# Substitutions in a minibinder against MsrB

The starting design is a 65-residue minibinder that rests its N-terminal loop and first two helices against peptide methionine sulfoxide reductase MsrB.

Target sequence: MSKKNLDHLSEEQRYVTQEKGTEAPFTGELLHNKESGTYQCVCCGADLFSSDTKFDSGTGWPSFYDVMSSTAVKVEVDHSHGMVRQEVLCGSCNAHLGHVFNDGPDPTGLRYCINSLSLEFEKD

Starting design: QYINFGRLDVRRALRKAPKGYRRKFIITVYRMAEDRAQQIRFLRGVLATGLASPDLRALARRLLQ

The predicted pose of the binder on its target:
């Protein structure tokens, strides 16, 4: 993406999605959302996660055990902050979403730990 | 996830956390600190906001001991 229109984003949304920031725990508007629907990239609107895969991890960030489709996200190695983690990016626009860990529930064993600020929710 | 303590705006975060989750916010950030200096700066920040209820201020003071 050589240029993208980010005029609709707040400063905090830009920090998270464009500067690989992390929202403070328990502050996200979508953290406690239990409605049926689709979580979309706040930057480009691409479908990322289904409410069907959302679970309560107790970590203070939205958690999903699976993605909407095999191309919904990209995963890249992240060496920042003295850790080795797997960064999760929007598959369409490369916005930073969060990280994925191997400590999630069945069936996948994965926990996609995603910033609420990187998401917009479309209710069914 | 990682907490960037250098960019953490404690007042803003406390305002955004629903009142019922502010205790969990404090405990979570406290536990994620890398050292005692980060813990102290964070907890003093909580007290300085003026937004913490008496119970939350008592918690912060206990953790500072």
């Amino acid at each position: 993406m050589s240029k993208k229109n980010l005029d609709h984003l707040s400063e905090e949304q830009r920090y998270v999605t464009q500067e690989k920031g992390t929202e403070a725990p328990f502050t996200g508007e979508l953290l406690h959302n239990k409605e049926s629907g689709t979580y979309q990239c706040v930057c480009c609107g691409a479908d990322l996660f289904s409410s069907d895969t959302k679970f309560d991890s107790g970590t203070g960030w939205p958690s999903f055990y699976d993605v909407m489709s095999s191309t919904a996200v990209k995963v890249e190695v992240d060496h920042s902050h003295g850790m080795v983690r797997q960064e999760v990016l929007c598959g369409s626009c490369n916005a930073h979403l969060g990280h994925v860990f191997n400590d999630g529930p069945d069936p996948t064993g994965l926990r996609y730990c995603i910033n609420s600020l990187s998401l917009e929710f479309e209710k069914d | 996830q990682y907490i960037n303590f250098g960019r953490l705006d404690v007042r803003r975060a406390l305002r955004k956390a629903p009142k019922g989750y502010r205790r969990k916010f404090i405990i979570t950030v406290y536990r994620m600190a890398e050292d005692r200096a980060q813990q102290i700066r964070f907890l003093r920040g909580v007290l300085a906001t003026g937004l913490a209820s008496p119970d939350l201020r008592a918690l912060a003071r206990r953790l500072l001991q």

All structures here are models, and the binding outcomes are predictions drawn from them, not measurements.

The binder's second helix covers target Pro25 and Phe26, with binder Tyr21 and Met32 reaching target His32 and Trp61, respectively. From the first helix, Arg12 and Lys16 form salt bridges to target Glu12. At the binder's N-terminus, Gln1 lies among target Thr22, Trp61 and Cys113.

Each mutant is compared with the parent sequence, meaning the best design so far.

## K16T/F25Y

With K16T/F25Y, predicted binding suffers. In the parent sequence, Lys16 pairs with target Glu12 and touches Thr27, while binder Phe25 covers target Pro25 and Phe26. The mutant cannot be placed reliably, and either the lost charge or the added ring hydroxyl could be responsible.

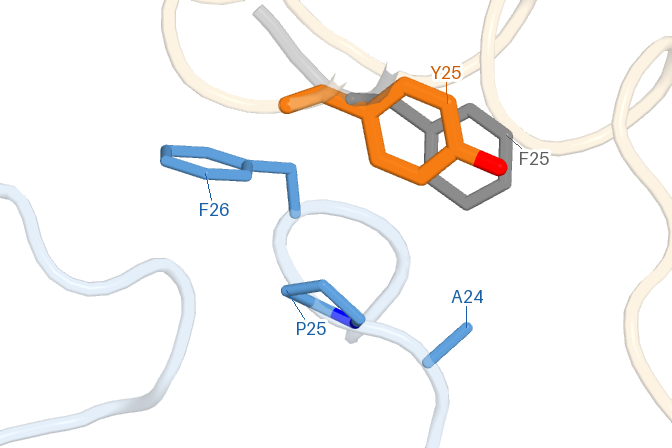
F25Y, with the old side chain in gray, the new one in orange, and target Ala24, Pro25 and Phe26 in blue. In every panel, a dashed line is a polar contact in that particular model; only those that persist from model to model count as bonds in the text.

## A13L

A13L is predicted to be detrimental to binding. Ala13, in the binder's first helix, only grazes target Ala24 and Thr27. Leucine may be too bulky for that space, though the mutant gives no dependable pose to confirm it.

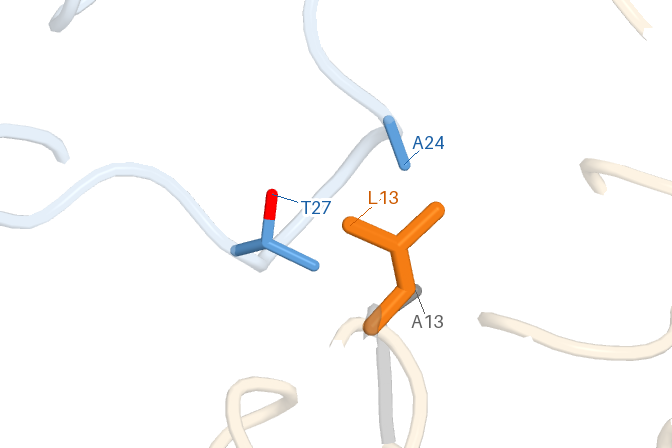
A13L beside target Ala24 and Thr27.

## F25P

The predicted effect of F25P is much weaker binding. The binder gives up the ring that covers target Pro25 and Phe26, and its placement becomes uncertain. Proline also lacks a backbone amide hydrogen and may distort the second helix.

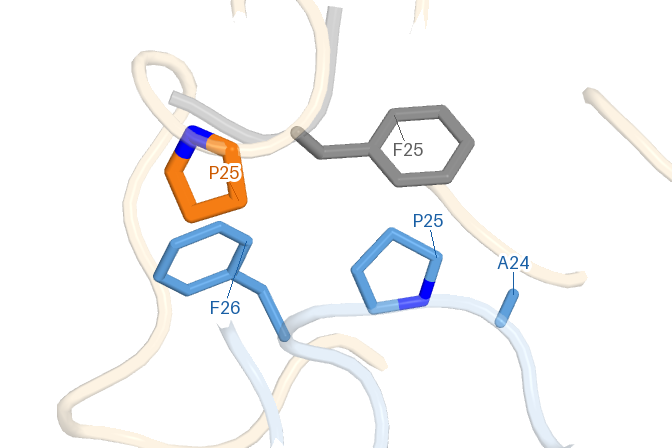
F25P laid onto the parent's pose, with target Ala24, Pro25 and Phe26.

## A17V

Versus the parent sequence, A17V is predicted to bind much better. Ala17, in the loop between the binder's first two helices, scarcely reaches target Phe26 and Thr27, whereas valine sits against both. Its extra methyl groups probably fill a small gap. A17V is carried forward.

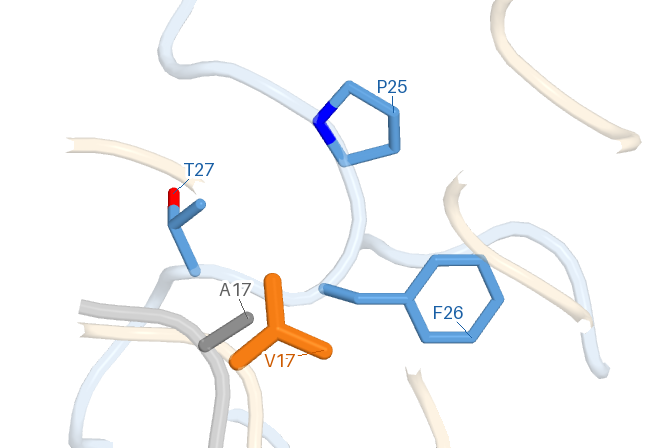
A17V beside target Pro25, Phe26 and Thr27.

## Y21D

With Y21D, predicted binding improves. Tyr21, in the binder's second helix, leans on target Phe26 and His32. Aspartate keeps the Phe26 contact and hydrogen-bonds to His32, suggesting that a short carboxylate suits this imidazole better than a large ring does. Y21D joins A17V in the parent sequence.

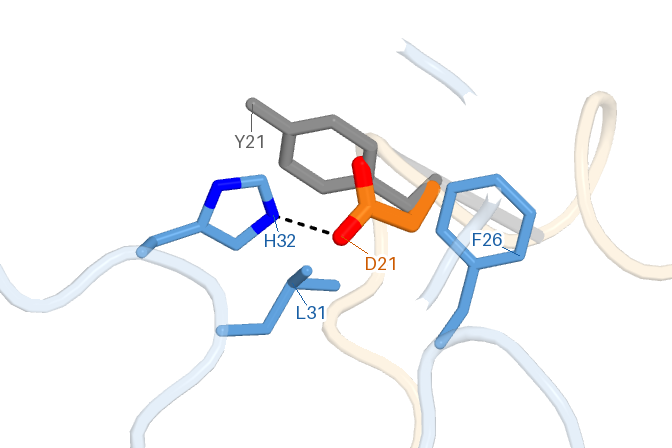
Y21D beside target Phe26, Leu31 and His32.

## D21T

Relative to the new parent sequence, D21T is expected to be detrimental to binding. Threonine still touches target Phe26 but drops the hydrogen bond to His32, a plausible cost. Along the binder's helix, Thr28 also replaces Phe25 in contacting target Phe26.

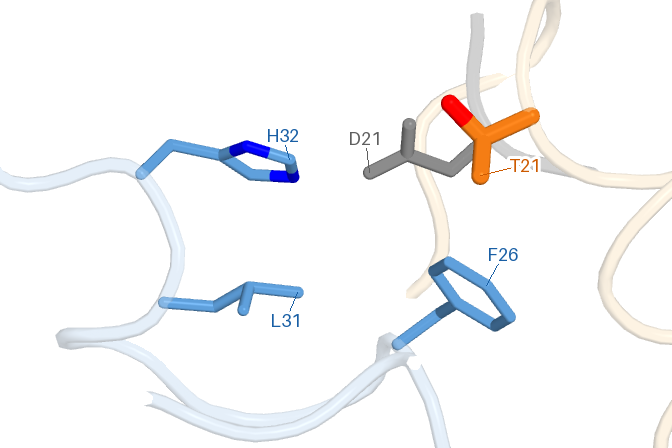
D21T beside target Phe26, Leu31 and His32.

## I3R

The expected effect of I3R is much weaker binding. Ile3, in the binder's N-terminal loop, rests on target Pro25, while arginine merely brushes target Glu19 and Lys20. Binder Gln1 also loses its hydrogen bonds to target His99 and the Cys113 backbone, along with its packing against Cys113. A nonpolar residue at position 3 may help seat the loop.

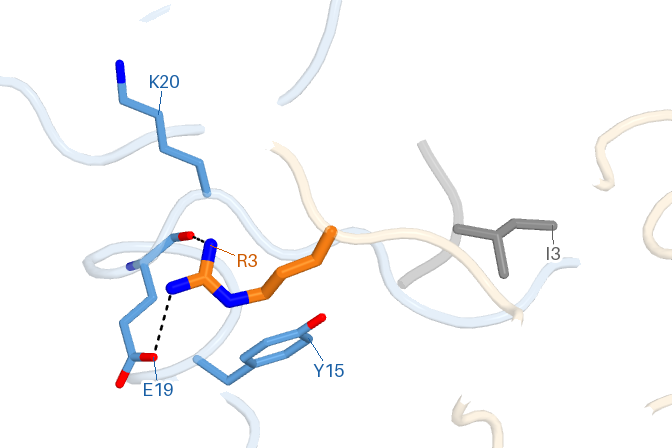
I3R with the old binder laid onto the new pose, near target Tyr15, Glu19 and Lys20.

## Q1Y

Versus the parent sequence, Q1Y is predicted to bind worse. Binder Gln1 contacts target Thr22, Trp61 and Cys113, and hydrogen-bonds to His99 and the Cys113 backbone. Tyrosine keeps most of this and adds packing against target His99 and Phe101, but loses the His99 hydrogen bond. The added surface apparently does not compensate.

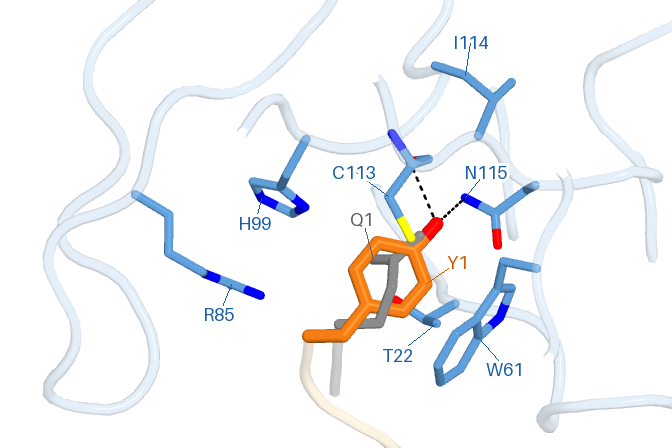
Q1Y among target residues including Thr22, Trp61, His99 and Cys113.

## V17I/K24W

With V17I/K24W, predicted binding suffers greatly. Both binder positions still touch target Phe26, and Ile17 also reaches target Thr27, so the contacts do not explain the drop. Crowding around Phe26 is possible, but neither substitution is tested alone.

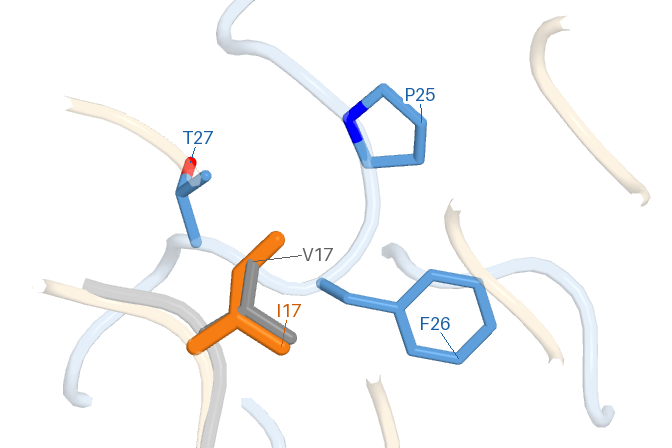
V17I beside target Pro25, Phe26 and Thr27.

## Q1F/R7F

Q1F/R7F is predicted to be very detrimental to binding. Binder Phe1 stays against target Trp61 and Cys113 but lacks glutamine's hydrogen bonds and its contact with Thr22. Binder Phe7, like the arginine it replaces in the loop, lies on target Tyr15. Elsewhere, binder Tyr2 gains a backbone hydrogen bond to target Thr22, and binder Phe25 leaves target Phe26. Lost polar groups may matter at either substituted position.

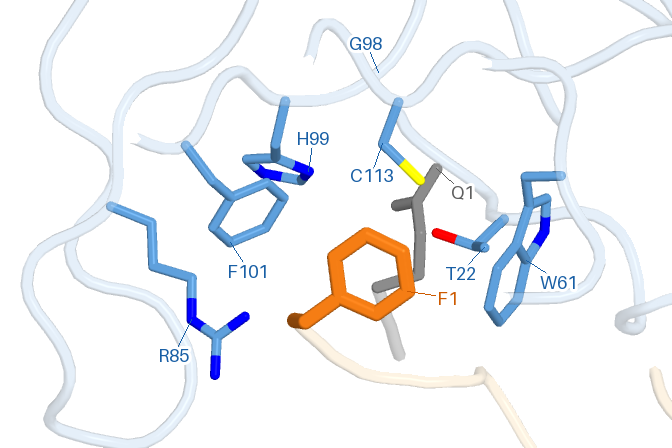
Q1F among target residues including Thr22, Trp61, His99 and Cys113.

## Y2R

The computed effect of Y2R is weaker binding. Tyr2, in the binder's N-terminal loop, lies against target His81 and Met83, whereas arginine finds no lasting partner. The binder shifts, bringing its Ile3 against target Thr22, which suggests that the aromatic ring helps set the pose.

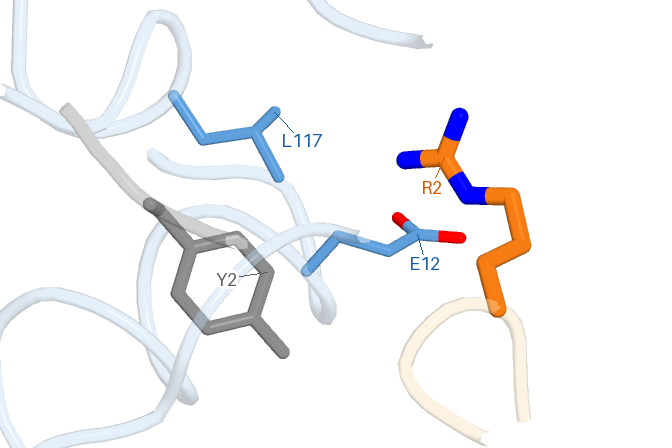
Y2R with the old binder laid onto the new pose, shown with target Glu12 and Leu117.

## K16G

Versus the parent sequence, K16G is predicted to bind much worse. Glycine removes the salt bridge to target Glu12 and trades packing against Thr27 for a glancing approach to it and Phe26. Its flexibility may also loosen the binder's first helix.

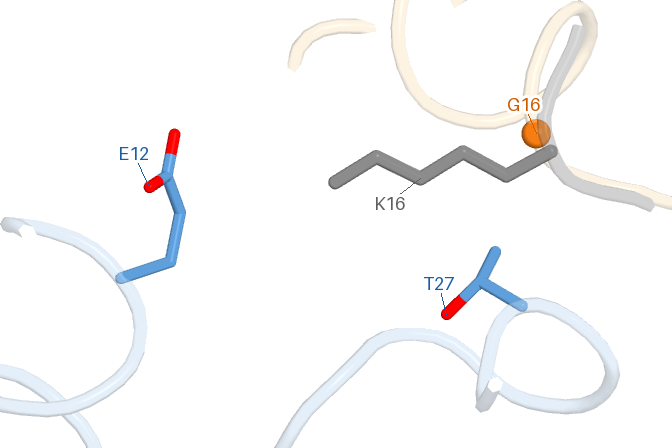
K16G beside target Glu12 and Thr27.

## Q1Y/K24S

With Q1Y/K24S, predicted binding suffers greatly. Binder Tyr1 again exchanges the hydrogen bond to target His99 for packing against His99 and Phe101. Binder Ser24 still touches target Phe26, yet the pair fares worse than Q1Y alone. K24S therefore seems to add a cost, perhaps because lysine's long chain covers that ring better or better supports the helix.

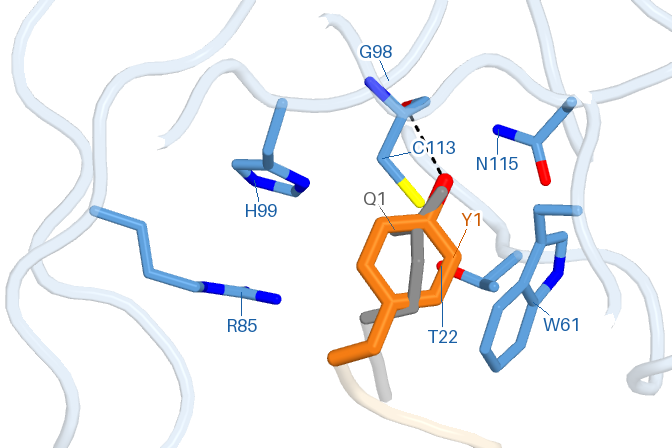
Q1Y among target residues including Thr22, Trp61, His99 and Cys113.

## D21E

D21E is expected to be detrimental to binding. Glutamate retains the charge, the contact with target Phe26 and the hydrogen bond to His32, and also presses against that histidine. However, binder Phe25 loses touch with target Phe26, so the longer side chain may nudge the helix out of its fit.

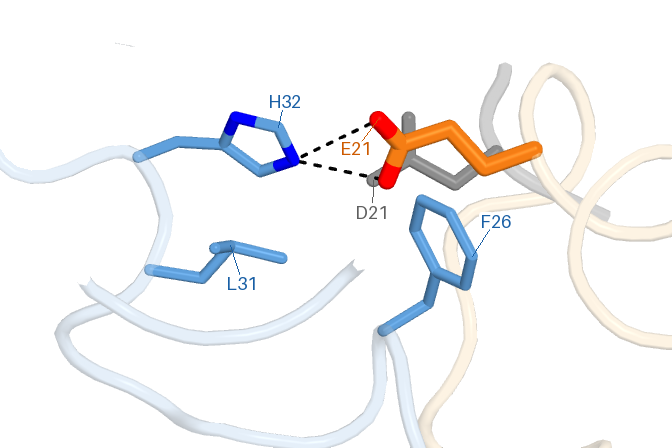
D21E beside target Phe26, Leu31 and His32.

## I3W

The predicted effect of I3W is weaker binding. Tryptophan extends the contact with target Pro25 to Ala24, and binder Tyr2 gains a backbone hydrogen bond to target Thr22. Binder Gln1, however, loses its bond to the target's Cys113 backbone. The loop may accommodate so large a ring poorly.

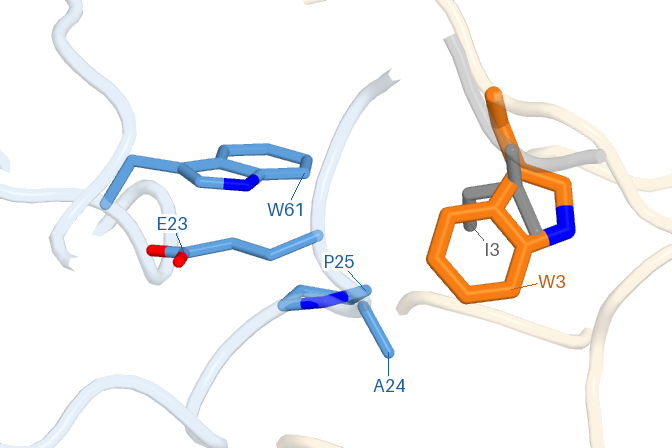
I3W beside target Glu23, Ala24, Pro25 and Trp61.

## K16R/D21Y

Versus the parent sequence, K16R/D21Y is predicted to bind worse. Binder Arg16 preserves the salt bridge to target Glu12 and the Thr27 contact. Binder Tyr21 leans on target Phe26 and His32 without aspartate's hydrogen bond. The earlier Y21D result points to this reversal as a cause, leaving the effect of K16R unresolved.

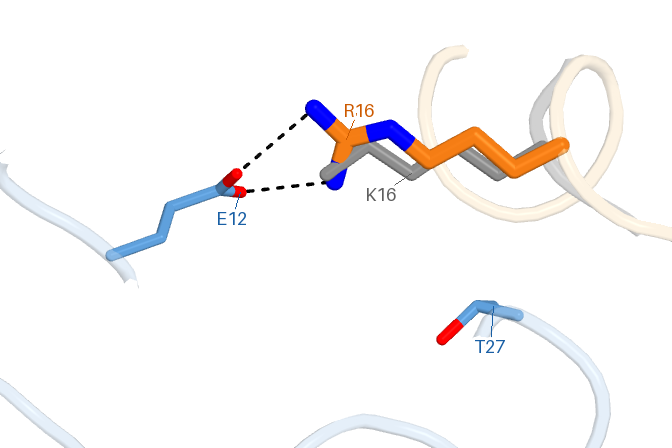
K16R beside target Glu12 and Thr27.

## D21N

With D21N, predicted binding suffers greatly. Asparagine keeps both the contact with target Phe26 and the hydrogen bond to His32. A neutral amide may be a poorer partner for histidine than a carboxylate, but the contacts do not explain why it fares worse than threonine.

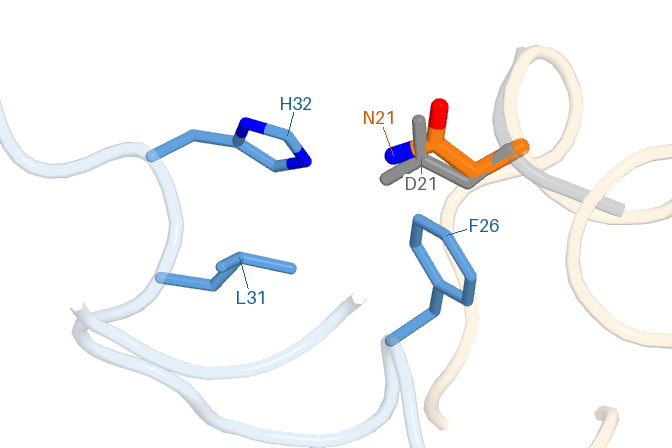
D21N beside target Phe26, Leu31 and His32.

## I3L/P18R

Relative to the parent sequence, I3L/P18R is predicted to be beneficial for binding. Binder Leu3 rests on target Ala24 instead of Pro25. In the binder's connecting loop, Pro18 only skims target Phe26 and His32, while arginine settles against His32.

Binder Tyr2 gains a backbone hydrogen bond to target Thr22, and binder Met32 reaches target Pro25. Meanwhile, binder Gln1 lets go of target Thr22 and Cys113, including the backbone hydrogen bond. The gains apparently outweigh these losses, though neither substitution can be credited alone. Both are carried forward.

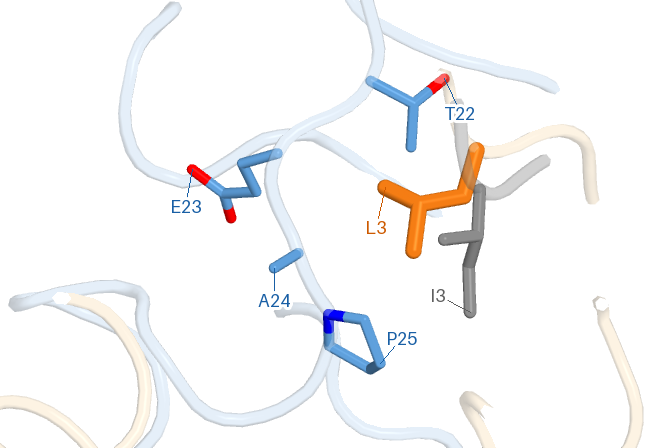
I3L beside target Thr22, Glu23, Ala24 and Pro25.

## I3L/A17V/P18R/Y21D

The best design overall carries I3L/A17V/P18R/Y21D. It is predicted to bind much better than the starting design, and its interface is modeled with confidence.

Final design: QYLNFGRLDVRRALRKVRKGDRRKFIITVYRMAEDRAQQIRFLRGVLATGLASPDLRALARRLLQ

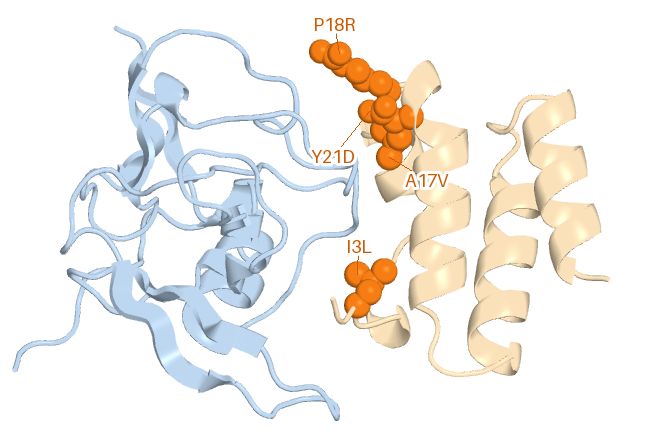
The final complex, with the target in pale blue, the binder in pale orange and the side chains that differ from the start as orange spheres.

## What MsrB wants from a binder

The predictions favor close nonpolar cover of the target loop from Ala24 to Thr27, supplied by binder Leu3, Val17, Phe25, Thr28, Val29, Met32 and the aliphatic part of Lys24. Valine in place of alanine at position 17 gives the largest predicted gain from a single substitution.

Around that patch, they favor a short carboxylate at binder position 21 facing target His32, and a positive side chain at position 16 facing target Glu12. In the binder's N-terminal loop, they favor Gln1 by target Trp61 and Tyr2 by target His81. Binder Leu3 and Arg18 are supported only as a pair.

On the binder, the predictions argue against aromatics at position 1, arginine at 2 or 3, tryptophan at 3, leucine at 13, and helix breakers at 16 or 25. They also disfavor replacing Asp21, even with its close relatives glutamate and asparagine.